Researcher: The target is a bacterial HNH endonuclease, or possibly one domain of it, and the binder is a nanobody. Both are numbered sequentially along the chains shown.

Target: MAKGYKANKERQEDIGTFGKAIGKRAGFKCEWCESKEDLRVWDHQPDLPPAMETLAMLCRQCRELADDRKADANELRSIRNALWSDIPAVAEGAAKVLAQCKESWVRDAIEQSFIDESLKAELLARSQIWK

Starting nanobody: QVQLVESGGGSVQAGGSLRLSCAASGSIDSVNTMGWFRQAPGKEREGVAALSTFDDSTYYADSVKGRFTVSLDNAKNTVYLQMNSLKPEDTALYYCAASLSFDPKSLDPSRYDYWGQGTQVTVSA

The predicted pose of the binder on its target:
């Protein structure tokens, strides 16, 4: 907790230099749910150098979902369209959150998406493990 | 790491003017919103003004609209609060704050990540 907090804050400052470019790409809205509340750059790949394809603009609620808070049904529906983004941080990040839900529409959406095939296979296999 | 240092506070008679300055240093390229807050004794800290570093748009608390102006000098990395037509109820400790968030209409202090130590403004009748 303490180690991750300090490293995360320094990382957030580093990725903040991309902020205006990411904001312009996102139309100054959350790239998952389109909310305008408390938008910050979010880092999909914290172990890699920050880049436009590894960063997303997310509202506070979606950043909480990315940090493993359980999503309710409305939240899952609100981020479904992010799967169709050509930005990996947006599509793959949303897919990981959606994979919390075992409903068939989620599985179908992930299957039909164009996210990385290795990630897609991992997420779909996880659903079958939970039977 | 963003450091904020306020200056320009002081005592002034009602109807007078003061200009506060907030010098920003450190990782300032990551800052997307600057704000001014104030806190009077026994009261909660309240938002006064906010400015987006992206497009320079501004937002004001109703109690200061038309009297206060927030502005940014990018060359000096300094944000200003011009306070005109001051009233005794403007007496407070004034804080500069910076946010990584793109929400310039937020006067909610929980949205701000870095804070200065404050500068006192006292307005006598």
């Amino acid at each position: 907790m303490a180690k991750g907090y300090k490293a995360n804050k320094e990382r957030q400052e580093d990725i903040g230099t991309f902020g205006k470019a990411i904001g312009k790409r996102a139309g100054f809205k959350c790239e998952w749910c389109e909310s305008k509340e408390d938008l910050r750059v979010w880092d999909h790949q914290p172990d890699l150098p920050p880049a436009m394809e590894t960063l997303a603009m997310l509202c506070r609620q979606c950043r909480e979902l990315a940090d493993d808070r359980k999503a309710d049904a409305n939240e899952l529906r609100s981020i479904r369209n992010a799967l169709w983004s050509d930005i990996p941080a947006v599509a793959e990040g949303a897919a990981k959150v959606l994979a919390q839900c075992k409903e068939s529409w989620v599985r179908d959406a992930i299957e039909q998406s164009f996210i990385d095939e290795s990630l897609k296979a991992e997420l779909l296999a996880r659903s079958q493990i939970w039977k | 790491q963003v450091q904020l240092v306020e200056s320009g506070g002081g005592s002034v008679q009602a109807g007078g003017s003061l200009r506060l300055s907030c010098a920003a240093s450190g990782s300032i390229d990551s800052v997307n919103t600057m704000g001014w807050f104030r806190q009077a004794p026994g009261k909660e800290r309240e938002g006064v003004a906010a400015l987006s570093t992206f497009d320079d748009s501004t937002y004001y608390a109703d109690s200061v609209k038309g009297r206060f102006t927030v502005s940014l000098d990018n060359a000096k990395n300094t944000v200003y609060l011009q306070m005109n037509s001051l009233k005794p109820e403007d007496t407070a400790l004034y804080y500069c704050a910076a946010s990584l968030s793109f929400d310039p209409k937020s006067l909610d202090p929980s949205r701000y990540d870095y804070w200065g130590q404050g500068t006192q403004v006292t307005v006598s009748a």

How does it sit?

Modeller: Every structure and outcome here is computed, so even plausible effects on binding are unmeasured. CDR1 lies along a target helix, with S27 hydrogen bonding to the target's E13 and S30 against its G16. In CDR2, F54 rests on the target's K20 and F28. CDR3 follows the target's E37 to R40: S101 hydrogen bonds to D38 and the L39 backbone, while F102 pairs backbones with L39 and covers G19, K20, F28 and M57. The binder's R111 and D113 form salt bridges with the target's E37 and R40, respectively.

Researcher: What do S27R and N32H do in CDR1?

Modeller: This candidate scores far above the start and becomes the current lead. R27 trades serine's hydrogen bond for salt bridges with the target's E13 and D14, an acidic pair suited to a long, positive side chain. N32 only grazed the target's K20, whereas H32 hydrogen bonds to its G16 backbone and lies against G19, where glycines leave the helix exposed. Either replacement, or both, could supply the gain.

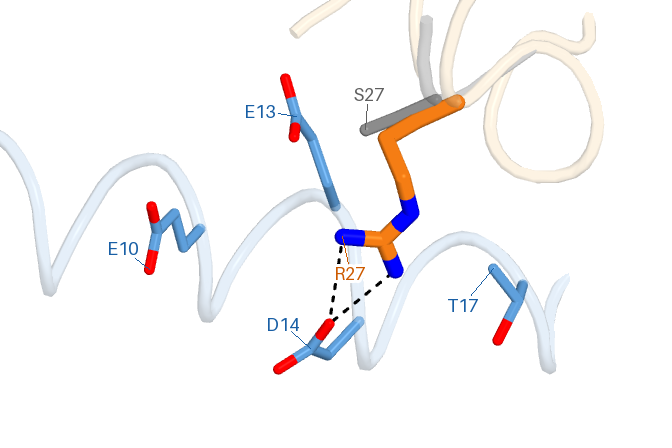
S27R near the target's E10, E13, D14 and T17, with the old side chain gray, the new one orange and target residues blue. These views use one predicted model apiece and draw its polar contacts as dashes; the description keeps to bonds found in a majority of the models.

Researcher: And R27S with H32Y?

Modeller: Computed binding drops sharply. S27 still touches the target's E13, but both salt bridges disappear. Y32 hydrogen bonds to the target's backbone at G19 instead of G16, and the binder's S30, D103 and Y114 also lose contacts. The missing charge is a plausible cause, though the larger ring may contribute.

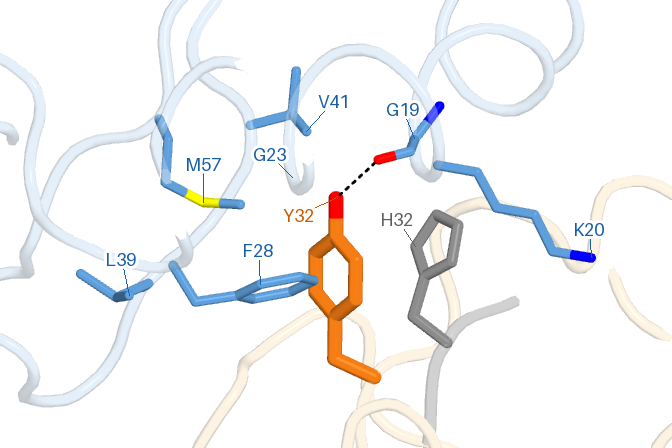
H32Y with the target's G19, K20, G23 and F28.

Researcher: Suppose H32Y comes with R111Y instead.

Modeller: That ranks far worse than the current lead. Y32 keeps histidine's contacts and adds a hydrogen bond to the target's G19 backbone. Y111 still touches the target's D38 and bonds to R40 through its backbone. It removes a like-charge encounter with the target's R60, but gives up the E37 salt bridge. That loss may matter, although I cannot separate it from H32Y.

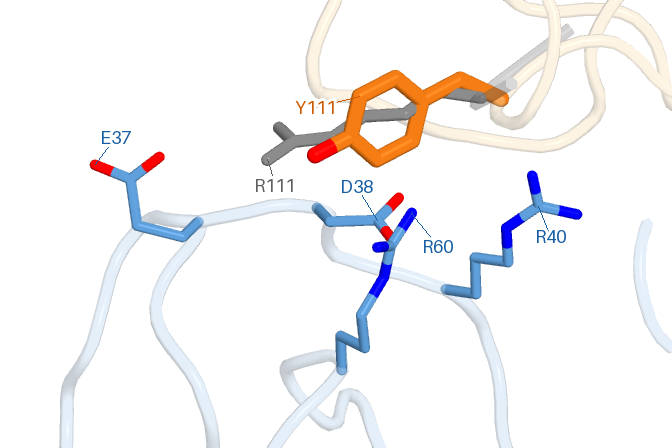
R111Y beside the target's E37, D38, R40 and R60.

Researcher: How about F54K and R111W?

Modeller: The pair is predicted to bind far worse, with no reliable placement on the target. Lysine would bring positive charge to where F54 lay against the target's K20 and F28, and tryptophan cannot replace arginine's salt bridge to its E37. Both are plausible liabilities.

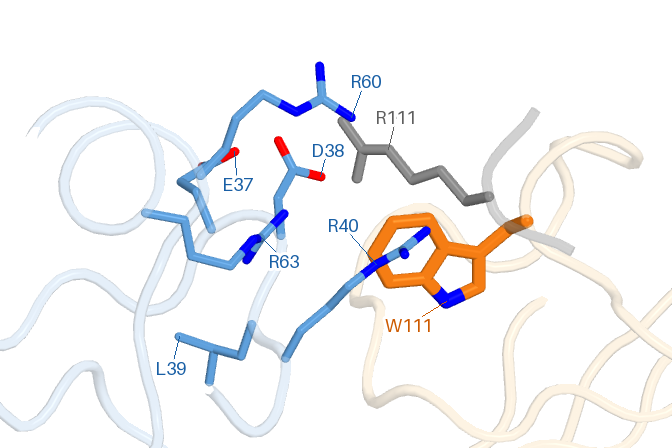
R111W with the target's E37, D38, R40 and R60.

Researcher: What happens with F102L alone?

Modeller: Computed binding goes up, and L102 joins the current lead. Leucine keeps the hydrophobic contacts with the target's F28 and M57 and the backbone bond to L39. Contact with its G19 disappears, as does that between the binder's D103 and the target's D38. These losses don't explain the gain; perhaps the smaller side chain fits more comfortably.

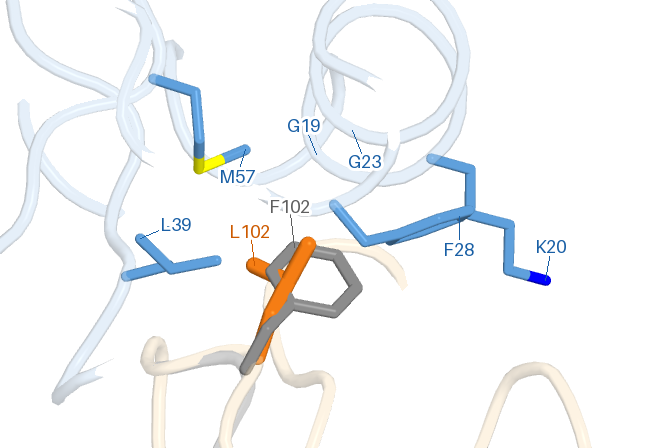
F102L among the target's G19, F28, L39 and M57.

Researcher: And S99F together with L102F?

Modeller: The modelled interaction gets much weaker. F99, like serine, only brushes the target's R40. F102 regains the target's G19 but lacks the backbone bond to L39. The binder's S101 loses its bond to D38, while R111 switches its salt bridge from E37 to D38 and loses its backbone bond to R40. An earlier lead held those bonds with F102, so I suspect bulk at 99 distorts CDR3.

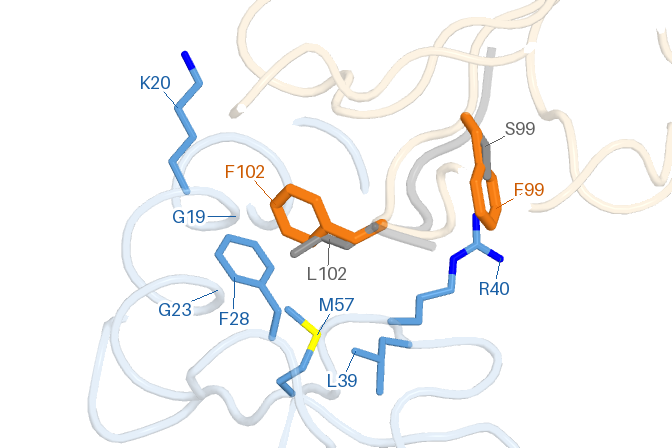
L102F and S99F with the target's F28, L39, R40 and M57.

Researcher: What about S101D with Y114R?

Modeller: It scores far below the current lead, and its pose is uncertain. S101 hydrogen bonded to the target's D38 and L39 backbone, so aspartate would put acid beside acid. Y114 lay against the target's K9 and E13 and hydrogen bonded to E13. Arginine might suit E13 but repel K9. Either replacement could be responsible.

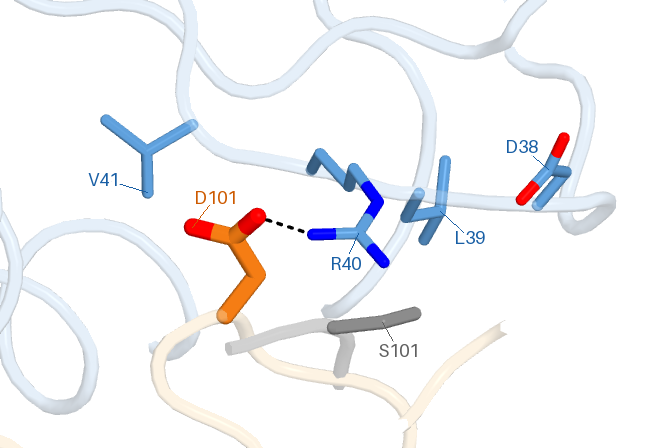
S101D beside the target's D38, L39, R40 and V41.

Researcher: Does V31I change anything?

Modeller: It ranks about the same, so the current lead keeps valine. Neither side chain makes lasting contact with the target, which probably explains why the extra carbon matters so little.

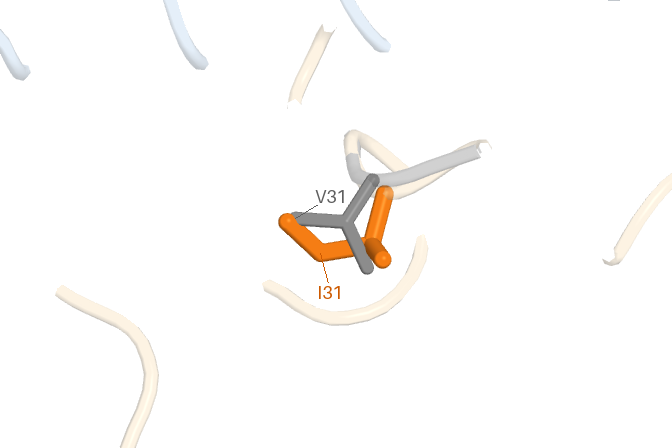
V31I, with no target residue close enough to draw.

Researcher: And L100R, in CDR3?

Modeller: Computed binding falls steeply, and no dependable pose emerges. L100 made only glancing contact with the target's Q12, L39 and R40. Arginine would add positive charge near the target's K9 and R40, which may be unfavorable despite the nearby E13.

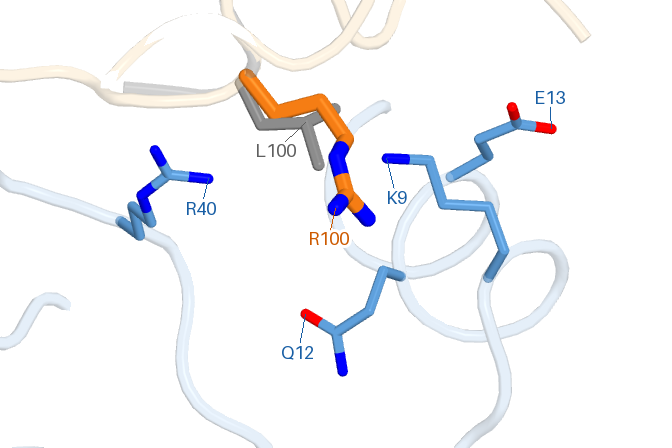
L100R laid onto the earlier design's pose, near the target's K9, Q12, E13 and R40.

Researcher: What if V31I is paired with L100F?

Modeller: That is predicted to bind better, and both replacements enter the current lead. I31 remains out of steady contact, but F100 settles against the target's K9, Q12 and E13, whose side-chain carbons can support a flat ring. The binder's D113 gains a backbone bond to K9 and D103 regains contact with D38, though Y114 no longer rests on E13. Since V31I alone made little difference, L100F probably accounts for the gain.

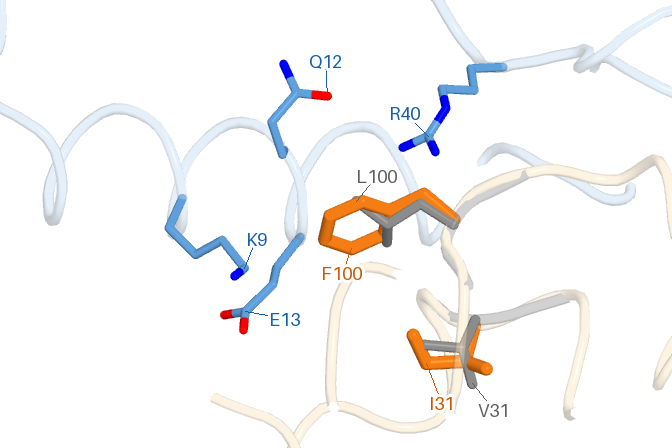
L100F and V31I, with the target's K9, Q12, E13 and R40.

Researcher: How does F100D fare?

Modeller: It ranks far worse. Aspartate gains a hydrogen bond to the target's Q12 and a salt bridge to R40, but the ring's packing against K9, Q12 and E13 is gone. With the arginine result, this suggests the position favors nonpolar surface over either charge.

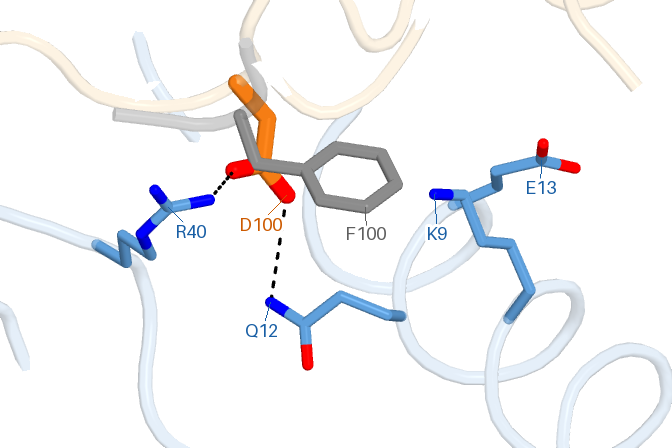
F100D among the target's K9, Q12, E13 and R40.

Researcher: What about D113S and Y114E together?

Modeller: The modelled interaction becomes far weaker, with no trustworthy placement. D113 had a salt bridge to the target's R40 and a backbone bond to K9, while Y114 touched K9 and hydrogen bonded to E13. Serine cannot form that bridge, and glutamate would face the acidic E13. This candidate cannot tell those effects apart.

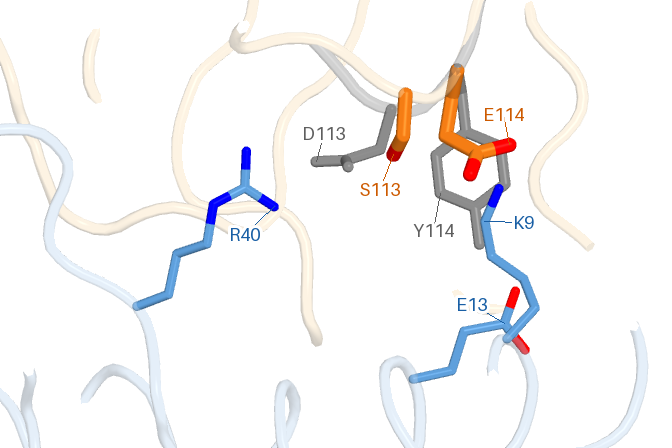
D113S and Y114E laid onto the earlier design's pose, near the target's K9, E13 and R40.

Researcher: And D103N with D113G?

Modeller: This scores far below the current lead, and the binding arrangement is unresolved. D103 lay against the target's E37 and D38 and hydrogen bonded to the D38 backbone, which asparagine could in principle also do. Glycine at 113 removes the partner for the target's R40 and may loosen the loop. I suspect that replacement more, but cannot clear D103N.

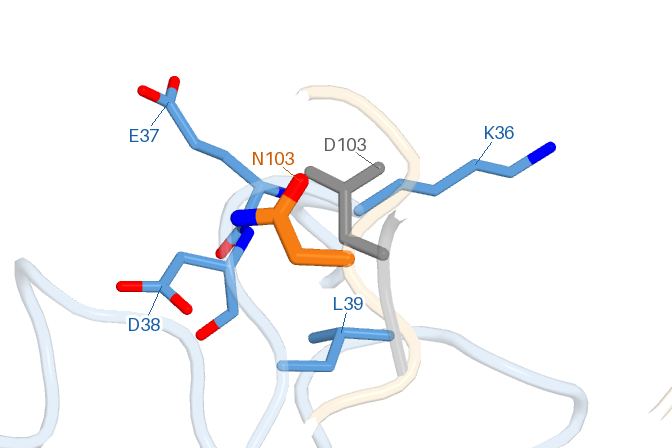
D103N laid onto the earlier design's pose, beside the target's K36, E37, D38 and L39.

Researcher: What comes of F100Y with D103E?

Modeller: Computed binding goes down. Y100 keeps contact with the target's Q12 but loses K9 and E13. E103 preserves aspartate's contacts while bringing its charge close to the target's D38. The binder's L102 now touches G19, but D113 and Y114 lose their hydrogen bonds to K9 and E13, respectively. The added hydroxyl, the longer acid or both may shift CDR3.

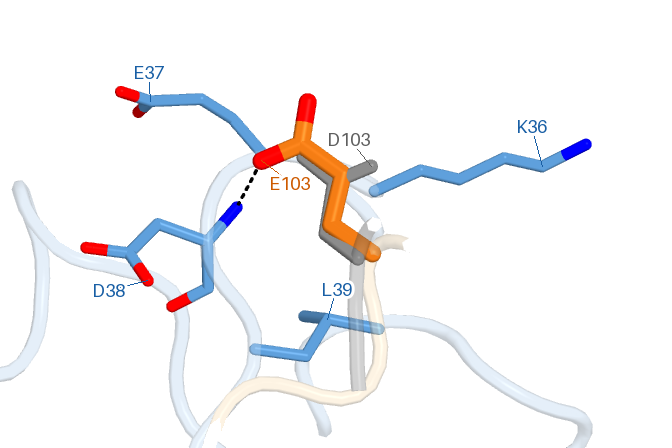
D103E beside the target's K36, E37, D38 and L39.

Researcher: What does D113S do by itself?

Modeller: It is predicted to bind far worse, and the nanobody has no convincing pose. This single replacement is enough for a large drop, without Y114E. Serine could in principle keep the backbone bond to the target's K9, so the salt bridge to R40 is the likelier essential.

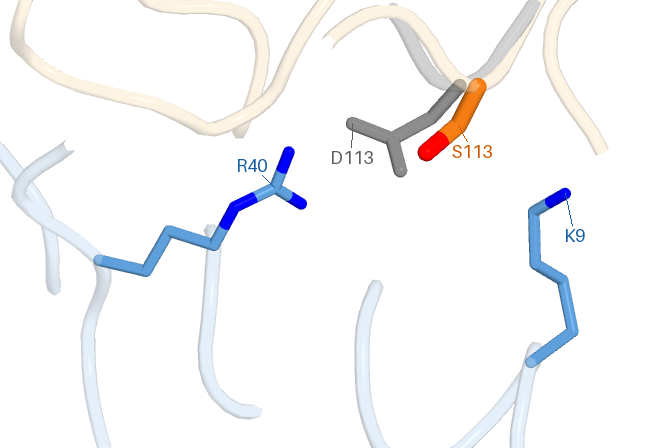
D113S laid onto the earlier design's pose, near the target's K9 and R40.

Researcher: And L102R with D103T?

Modeller: That candidate ranks far worse, with its position on the target left uncertain. Arginine would put charge where leucine met the target's hydrophobic F28 and M57, close to K20. Threonine is branched and may not reproduce D103's bond to the target's D38 backbone. Their separate contributions are unknown.

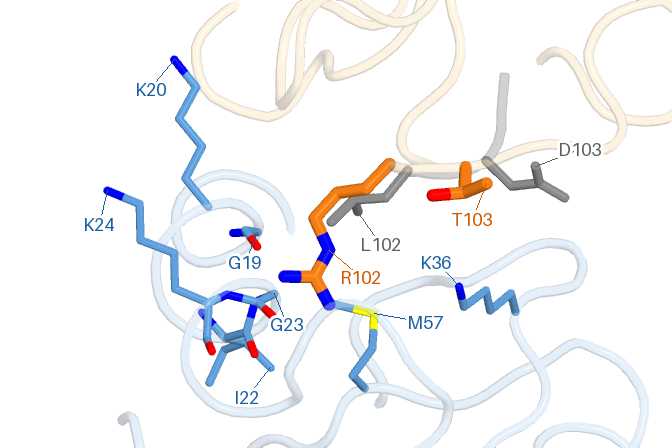
L102R and D103T laid onto the earlier design's pose, near the target's G19, K20, K36 and M57.

Researcher: How about D113E?

Modeller: Computed binding is essentially unchanged, and the current lead keeps aspartate. Glutamate preserves both the salt bridge to the target's R40 and the backbone bond to K9. Set against serine, this suggests negative charge matters more here than exact length.

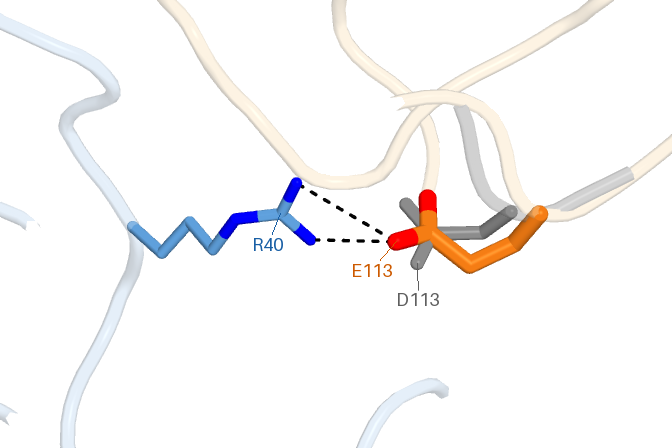
D113E with the target's R40.

Researcher: Which design comes out best overall?

Modeller: The one carrying S27R, V31I, N32H, L100F and F102L. It ranks far better than the start, with a confidently predicted interface.

Final nanobody: QVQLVESGGGSVQAGGSLRLSCAASGRIDSIHTMGWFRQAPGKEREGVAALSTFDDSTYYADSVKGRFTVSLDNAKNTVYLQMNSLKPEDTALYYCAASFSLDPKSLDPSRYDYWGQGTQVTVSA

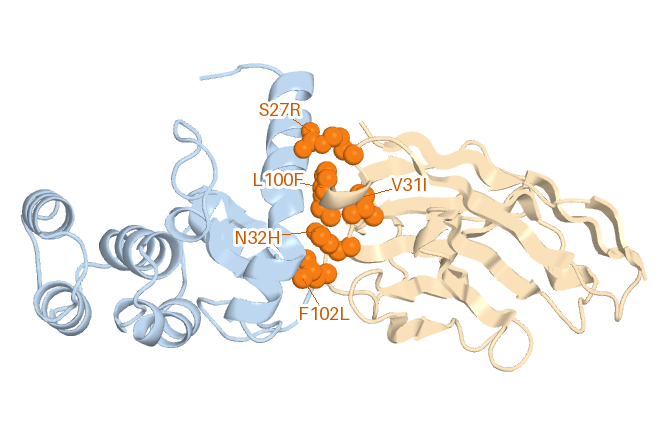
The whole final complex, with the target pale blue, the binder pale orange and side chains that differ from the start as orange spheres.

Researcher: So what does this target want from a binder?

Modeller: Along the target helix, the predictions favor arginine at binder position 27, facing E13 and D14, with histidine at 32 against G16 and G19, though their benefits are not separated. They favor phenylalanine at 100 across the target's K9, Q12 and E13, and leucine over phenylalanine at 102 against F28 and M57. An acid at 113, either aspartate or glutamate, should face the target's R40. Position 31 accepts valine or isoleucine.

The evidence for keeping the binder's F54, S101, D103, R111 and Y114 is less direct, because each changes only alongside another replacement. In the model, F54 covers the target's F28, S101 and D103 hydrogen bond around D38, R111 pairs with E37, and Y114 lies on K9 while bonding to E13.

The predictions argue against charge at 100 and losing the acid at 113, and more tentatively against bulk at 99, tyrosine at 32 and charge at 54, 101 or 102. They favor matched charges at the target's acidic patches and R40, with nonpolar side chains between them; a new salt bridge need not make up for lost packing.